Substitutions in a nanobody against Acinetobacter RimI

The nanobody covers a mostly helical surface near the N-terminus of the sequence shown for RimI, the ribosomal protein S18 acetylase of Acinetobacter. Hydrophobic side chains sit among acidic and basic ones on this surface. All structures and binding outcomes here are computational estimates, and none has been measured.

Target sequence: MFIIRPTEDKDLDPILELWENCGITRPWNHPETDFFRKMTQKDNLFLVAEKDNTVIGSIMGGYDGHRGWIHYLAVHPSHQRIGIATALMQNIERRLIAVGCPKVQLMVRADNTSVIDFYEQLDFEKIESVSLGKRLIKD

Starting nanobody: EVQLVESGGGLVQAGGSLGLSCSASGLTGEILATGWYRQAPGKQREFVARISSSGSIYYADTVKGRFTISRDNAKNTVYLQMNSLKPEDTAVYYCSSYIENQGRYWGQGTLVTVSS

Computed backbone of the complex, before any changes:
Amino acid sequence: MFIIRPTEDKDLDPILELWENCGITRPWNHPETDFFRKMTQKDNLFLVAEKDNTVIGSIMGGYDGHRGWIHYLAVHPSHQRIGIATALMQNIERRLIAVGCPKVQLMVRADNTSVIDFYEQLDFEKIESVSLGKRLIKD
Amino acid sequence: EVQLVESGGGLVQAGGSLGLSCSASGLTGEILATGWYRQAPGKQREFVARISSSGSIYYADTVKGRFTISRDNAKNTVYLQMNSLKPEDTAVYYCSSYIENQGRYWGQGTLVTVSS
Repeated sequence: MFIIRPTEDKDLDPILELWENCGITRPWNHPETDFFRKMTQKDNLFLVAEKDNTVIGSIMGGYDGHRGWIHYLAVHPSHQRIGIATALMQNIERRLIAVGCPKVQLMVRADNTSVIDFYEQLDFEKIESVSLGKRLIKD
Repeated sequence: EVQLVESGGGLVQAGGSLGLSCSASGLTGEILATGWYRQAPGKQREFVARISSSGSIYYADTVKGRFTISRDNAKNTVYLQMNSLKPEDTAVYYCSSYIENQGRYWGQGTLVTVSS
């Protein structure tokens, strides 16, 4: 049995380890910076899944006043396929609804068909648009 | 180059007190958090305390109530006041800082020995 709760400062090292084990960060990323910045928002949209005092999943949600966003959805490889990712998504969706967020969006690499299929099973739809990005602060 | 230098380690009797400091130099970004970790011989390094740039403070259960972390932003220095020391607190104490967009840095450590 696992629980889902807001992330706490004590979760820093466990979350960084989880993200590394899940392969969702790259050497040029700075996930600790994202952690600390998100924690200062204090919006209860950054969650962990915990089992036996061990962090086994995470999700980072946000609401910018127009749309909700999902980043850092991760489930430890040893605990996959038991509904943790779905439970994290359902929890974050409830929290986004509670703050008045009408729609949530996310980005998935176009060639990651298994992850796309996961989200489509959760009623996400592909958006026909071009994604544009601009680096504001160099890595 | 970012450098973290710990000081204040030494030998102290059980029940005594000791203050550690961690001075940062060579900074090219904002310090997001600074923490203290310790490693006893033959054991893994463990978290002791952390203070974030927002002022949030967190302690390991094993030191809560006995240790106090604080920060002097003007000096880029973080302090760990250790009271009611026990022989189990004997370890090399490391300072570690997370610097915005640069990751984690470690000091070289300072030895604290608590005799019974």

Numbering runs sequentially along each chain and follows no antibody scheme. Every substitution is in the binder, and each mutant is compared with the parent, the best design up to that point.

In the starting model, CDR1 rests on target T33 and F36, while CDR2 lies against target D9, K10 and L12. CDR3 runs across target H30, E32 and L16 and forms salt bridges with target D13 and R37. Framework Y37 of the binder also hydrogen bonds to target D13.

The first mutant combines L32R with I99L, and predicted affinity falls sharply. Binder L32 packs against target T33 and F36 in the parent, whereas binder I99 only grazes target E32 and T33. The mutant cannot be placed confidently, so its contacts are unknown. A long, charged arginine may be a poor substitute on that largely nonpolar spot, though I99L could contribute.

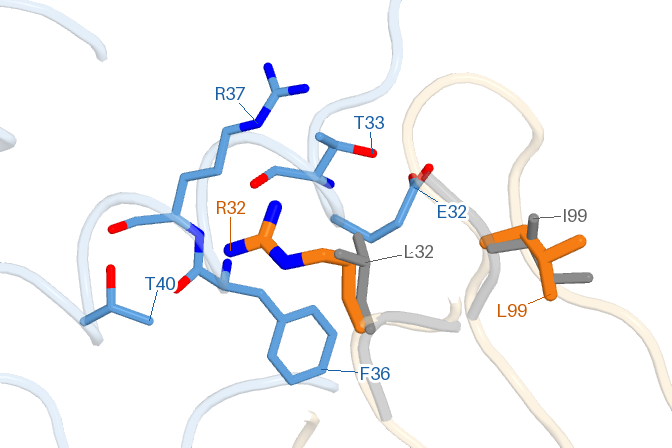
L32R and I99L are laid onto the parent's pose near target E32, T33, F36 and R37, with old side chains gray, new ones orange and target residues blue. Dashes in these pictures mark polar contacts in a single prediction; a bond that most other predictions lack is treated as absent in the text.

With R50H and N101H, the modelled interaction gets weaker and no reliable pose emerges. In the parent, binder R50 hydrogen bonds to the backbone of target D9 and lies against target L12. Binder N101 uses its own backbone to bond to target H30 and T33. A histidine ring might disturb that close approach of CDR3, but the two substitutions cannot be separated here.

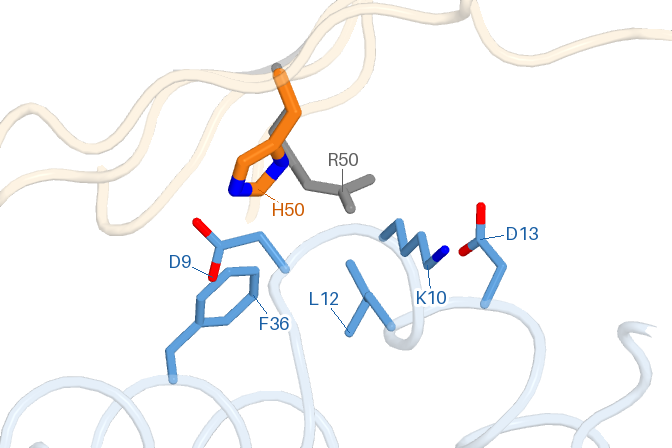
R50H is shown on the parent's pose beside target D9, K10, L12, D13 and F36.

Pairing S52L with E100D lowers predicted affinity. Binder S52 has no consistent contact to lose, but binder E100 lies along target R37 and forms a salt bridge with it. Aspartate keeps the charge on a chain one carbon shorter and may reach the arginine less well. The mutant's placement is too uncertain to confirm this or to clear the leucine.

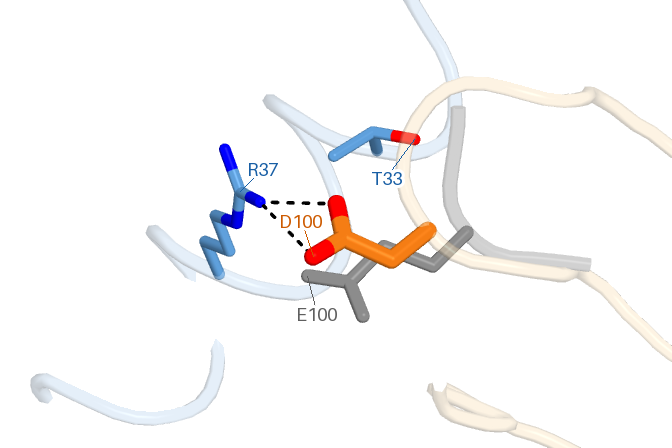
E100D is shown with target T33 and R37.

When A33G accompanies E100D, the modelled interaction becomes much weaker, again without a dependable pose. Besides shortening the acid that faces target R37, this mutant removes the methyl group that binder A33 rests on target F36. Glycine may also loosen CDR1. Both mutants carrying E100D fare poorly, although neither tests it alone.

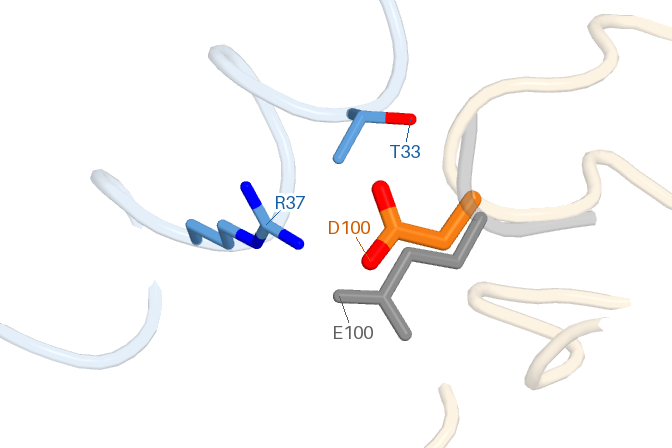
E100D is overlaid on the parent's pose next to target T33 and R37.

L32V, on its own, brings a steep fall in predicted affinity. The parent's leucine covers target T33 and F36, and the valine mutant has no trustworthy placement. Valine is also hydrophobic, but it is shorter and branches closer to the backbone. The inference is that this position needs leucine's reach and shape as well as its nonpolar character.

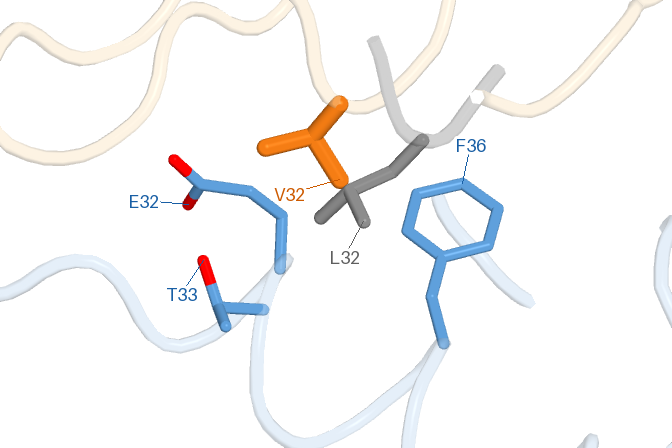
L32V is shown among target E32, T33 and F36.

S52F leaves predicted affinity about where it was. Where serine makes no lasting contact, phenylalanine settles against target D9, L12 and F36. Meanwhile, binder R50 loses its hydrogen bond to the backbone of target D9, and binder E100 stops packing on target R37. There is evidently room for a ring in the model, but the gains and losses appear to cancel, and the substitution is not kept.

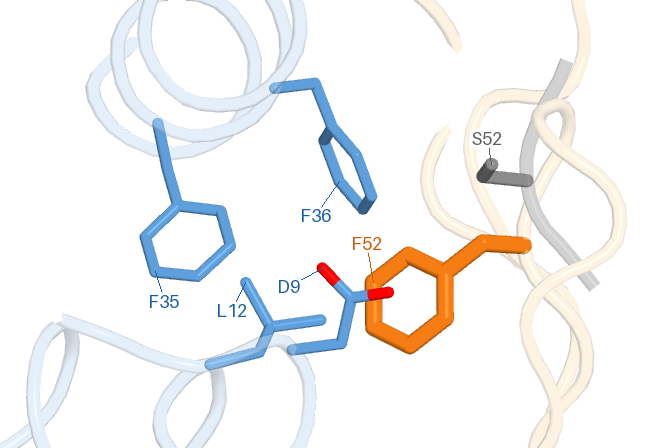
S52F is shown with target D9, L12, F35 and F36.

The modelled interaction weakens greatly with L32Q and Y98F. Binder Y98 nestles among target L12, L16, E32 and F36 and hydrogen bonds to target D13. Phenylalanine retains the ring but drops the hydroxyl, while glutamine puts a polar amide where leucine meets target F36. The pose is unresolved, and given the L32V result, losing the leucine might be enough to explain the fall.

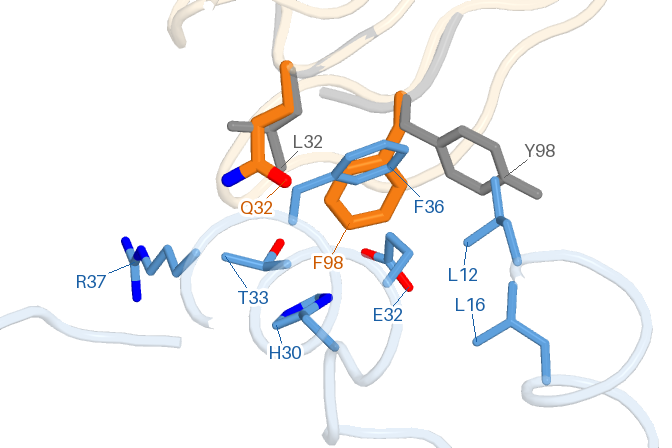
Y98F and L32Q are placed on the parent's pose among target L12, L16, E32, T33 and F36.

For E100T with Q102H, predicted affinity declines. Threonine has no charge with which to replace the salt bridge from binder E100 to target R37, and binder Q102 only brushes target H30 and E32 in the parent. The lost charge pair is a plausible cause, but the uncertain pose leaves the histidine's role open.

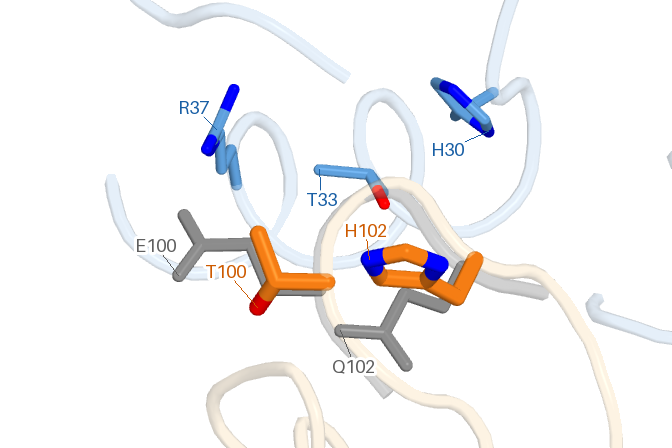
E100T and Q102H are shown near target H30, T33 and R37.

S56D together with Q102G makes the modelled interaction stronger. Binder S56 scarcely reaches target D9, whereas the aspartate forms a salt bridge with target K42, in a loop. Glycine at 102 remains marginal, just touching target H30. Binder R50 now packs on target D9 and forms a salt bridge with it, giving up its bond to that residue's backbone and its contact with target L12. Binder Y37 loses its bond to target D13. The new charge pairs may account for the gain, although glycine could also ease the CDR3 turn. Both substitutions pass into the parent.

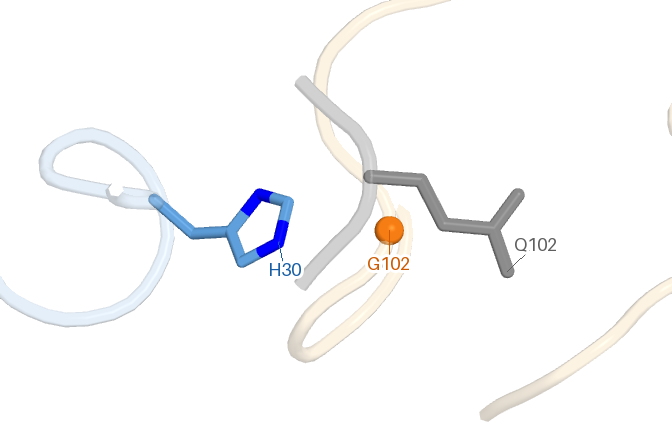
Q102G is shown beside target H30.

Combining Y58F and Y98R sends predicted affinity far down, and the complex is no longer well defined. Binder Y58 leans on target D9, and binder Y98 now lies against target L12, E32 and F36. The first substitution removes only a hydroxyl. The second puts a flexible, charged chain against leucine and phenylalanine, which makes it the likelier cause.

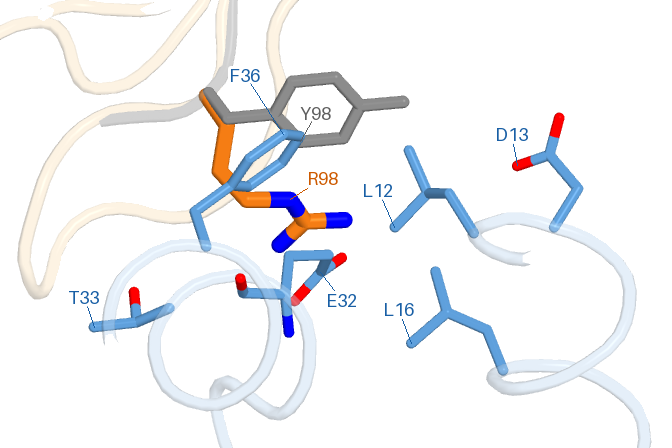
Y98R is superimposed on the parent's pose among target L12, D13, L16, E32 and F36.

A33M with R50W gives a weaker modelled interaction. Binder A33 and R50 both touch target F36, and the arginine also pairs with target D9. Tryptophan cannot form that salt bridge, and two bulky replacements may crowd the same phenylalanine. With no convincing pose, either explanation remains tentative.

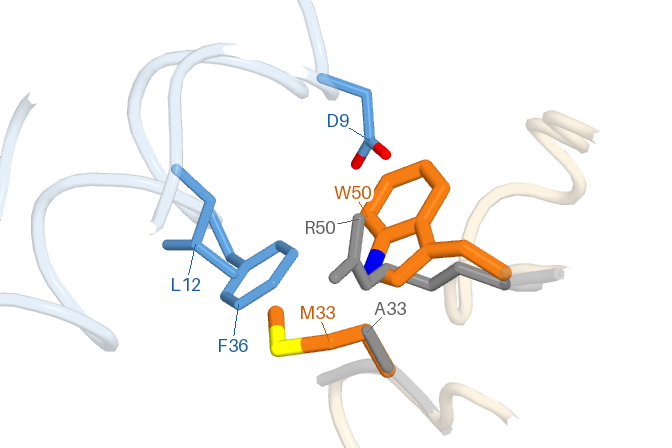
R50W and A33M are set on the parent's pose by target D9, L12 and F36.

Predicted affinity drops heavily for D56I and Y58H. Isoleucine removes the charge that binder D56 offers target K42, and histidine changes the ring that rests on target D9. The mutant's contacts cannot be read reliably. Its result is consistent with a useful salt bridge at 56, without isolating that position.

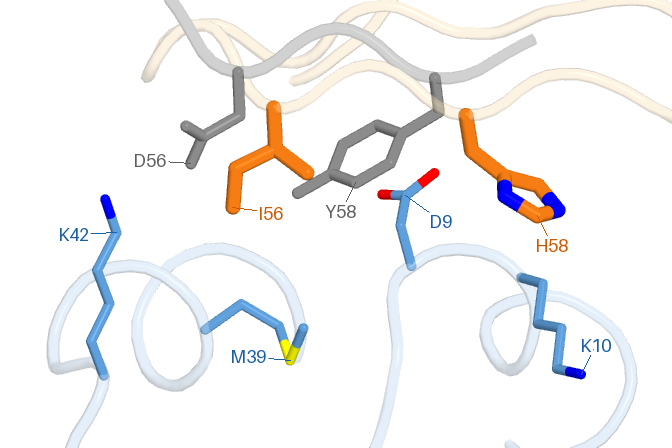
Y58H and D56I are shown with target D9, K10, M39 and K42.

The mutant carrying R50M and G103W shows a much weaker modelled interaction and an uncertain placement. Methionine offers neither charge nor a good hydrogen bond donor to target D9, the partner of binder R50. Binder G103 skims target H30 and E32, where a tryptophan may clash or deny the loop a shape that glycine allows. Either substitution could be responsible.

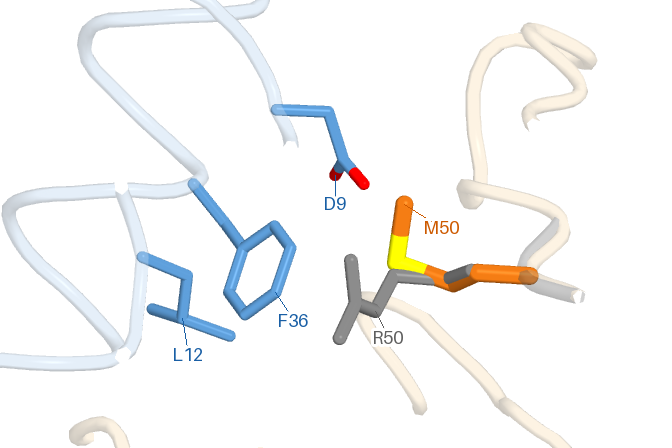
R50M is laid onto the parent's pose near target D9, L12 and F36.

Y98W plus R104K causes a large fall in predicted affinity, leaving the pose in doubt. Both substitutions preserve the general chemistry. However, tryptophan may be too broad for the space binder Y98 fills among target L12, E32 and F36. Lysine also lacks the flat guanidinium group with which binder R104 engages target D13.

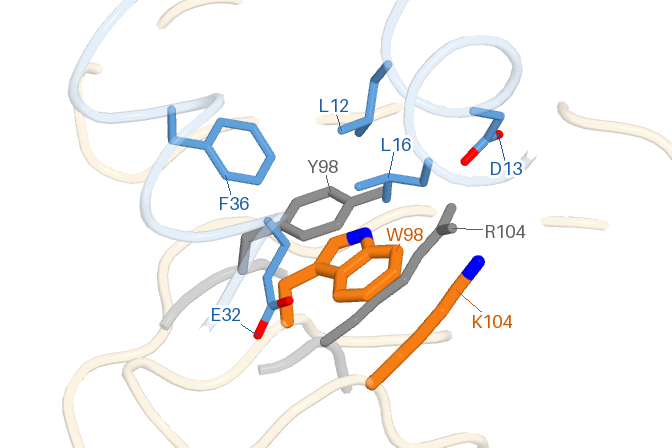
Y98W and R104K are shown among target L12, D13, L16, E32 and F36.

With R50H and S52Y, predicted affinity rises sharply. Histidine trades the arginine's salt bridge to target D9 for a hydrogen bond and still packs on that residue. Tyrosine replaces a serine with no stable contact, hydrogen bonds to the same aspartate and lies against target D9, F36 and M39. A ring with a polar tip suits a spot where an acid borders hydrophobic side chains. R50H fared poorly alongside N101H in an earlier parent, so context seems to matter, and the shorter histidine may leave room for the tyrosine. The gain belongs to the pair, and both join the parent.

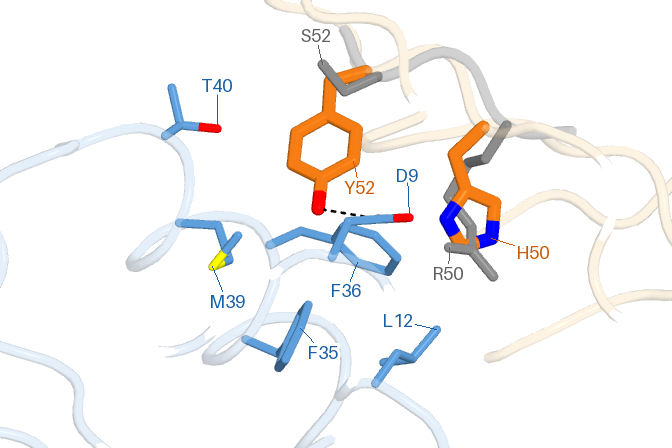
R50H and S52Y are shown with target D9, L12, F35, F36, M39 and T40.

Introducing A33N and Y52F weakens the modelled interaction greatly, and no clear pose is found. Phenylalanine lacks the hydroxyl that lets binder Y52 bond to target D9. Asparagine brings a larger, polar group to the place where binder A33 meets target F36. Either could upset the closely packed patch around that target ring.

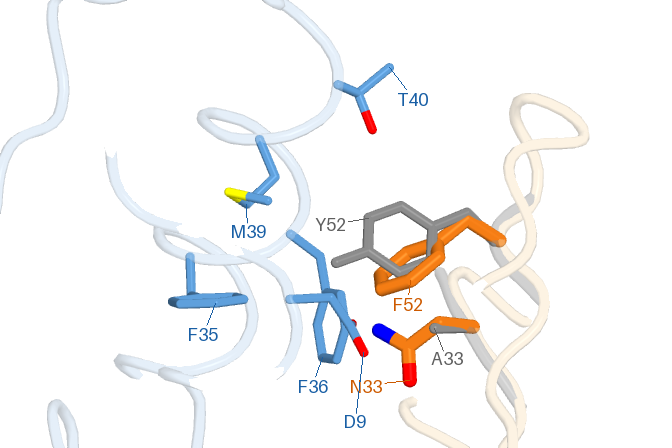
Y52F and A33N are overlaid on the parent's pose near target D9, F36 and M39.

The single substitution Y58N raises predicted affinity. The tyrosine only packs against target D9, while asparagine keeps that contact and adds a hydrogen bond. Binder F47, in the framework, now rests on target D9 and K10, and binder H50 gains contact with target F36. The compact amide probably presents a better placed donor and lets its neighbours approach more closely. N58 is carried forward.

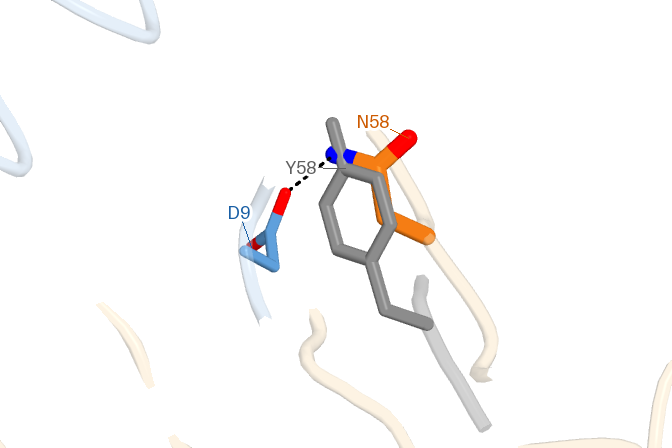
Y58N is shown beside target D9.

Y52F with D56Y makes the modelled interaction far weaker. In the parent, binder Y52 hydrogen bonds to target D9, and binder D56 packs against target K42 and forms a salt bridge with it. The mutant removes the groups needed for both polar links and cannot be positioned with confidence. As with the other Y52F mutant, the cost of the hydroxyl alone is unknown.

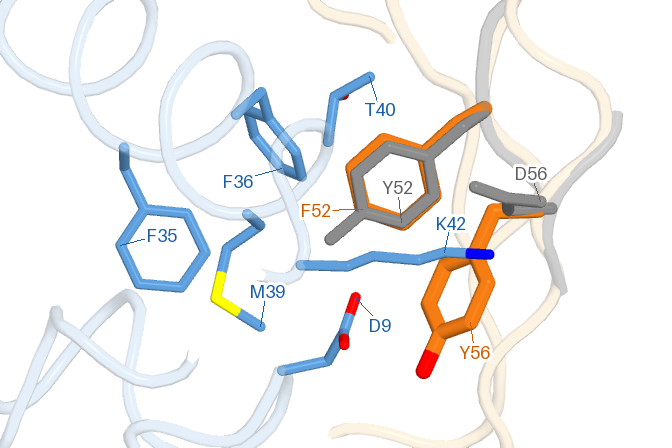
Y52F and D56Y are placed on the parent's pose near target D9, F36, M39 and K42.

The best design overall carries R50H, S52Y, S56D, Y58N and Q102G. Its predicted affinity is far above that of the starting nanobody, and its interface is modelled with confidence.

Final nanobody: EVQLVESGGGLVQAGGSLGLSCSASGLTGEILATGWYRQAPGKQREFVAHIYSSGDINYADTVKGRFTISRDNAKNTVYLQMNSLKPEDTAVYYCSSYIENGGRYWGQGTLVTVSS

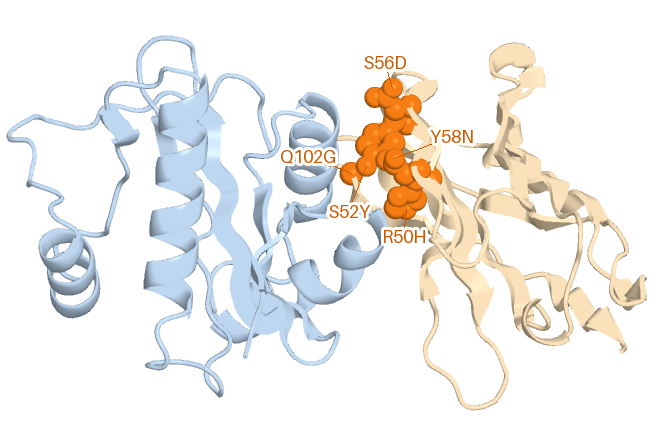
The whole final complex is shown with the target pale blue, the binder pale orange and the side chains that differ from the start as orange spheres.

The predictions favor a binder that surrounds target D9 with hydrogen bond donors and closely covers target F36. Binder H50, Y52 and N58 supply the donors, with the tyrosine also reaching target M39 and framework F47 packing alongside. Around target F36, the models prefer leucine at binder position 32, a small alanine at 33 and tyrosine at 98, which also covers target L12. Complementary charges complete the interface: binder D56 faces target K42, binder E100 faces target R37, and binder R104 faces target D13. The backbone of binder N101 and G103 bonds to target H30, T33 and E32, next to the glycine at 102.

The predictions argue against shortening binder L32, bringing polar or oversized groups to positions 32, 33 and 98, putting bulk at 103, removing the hydroxyl of binder Y52, or altering the three charged residues, even conservatively. Among these cautions, only the one against shortening L32 rests on a single substitution; the rest are inferred from paired changes.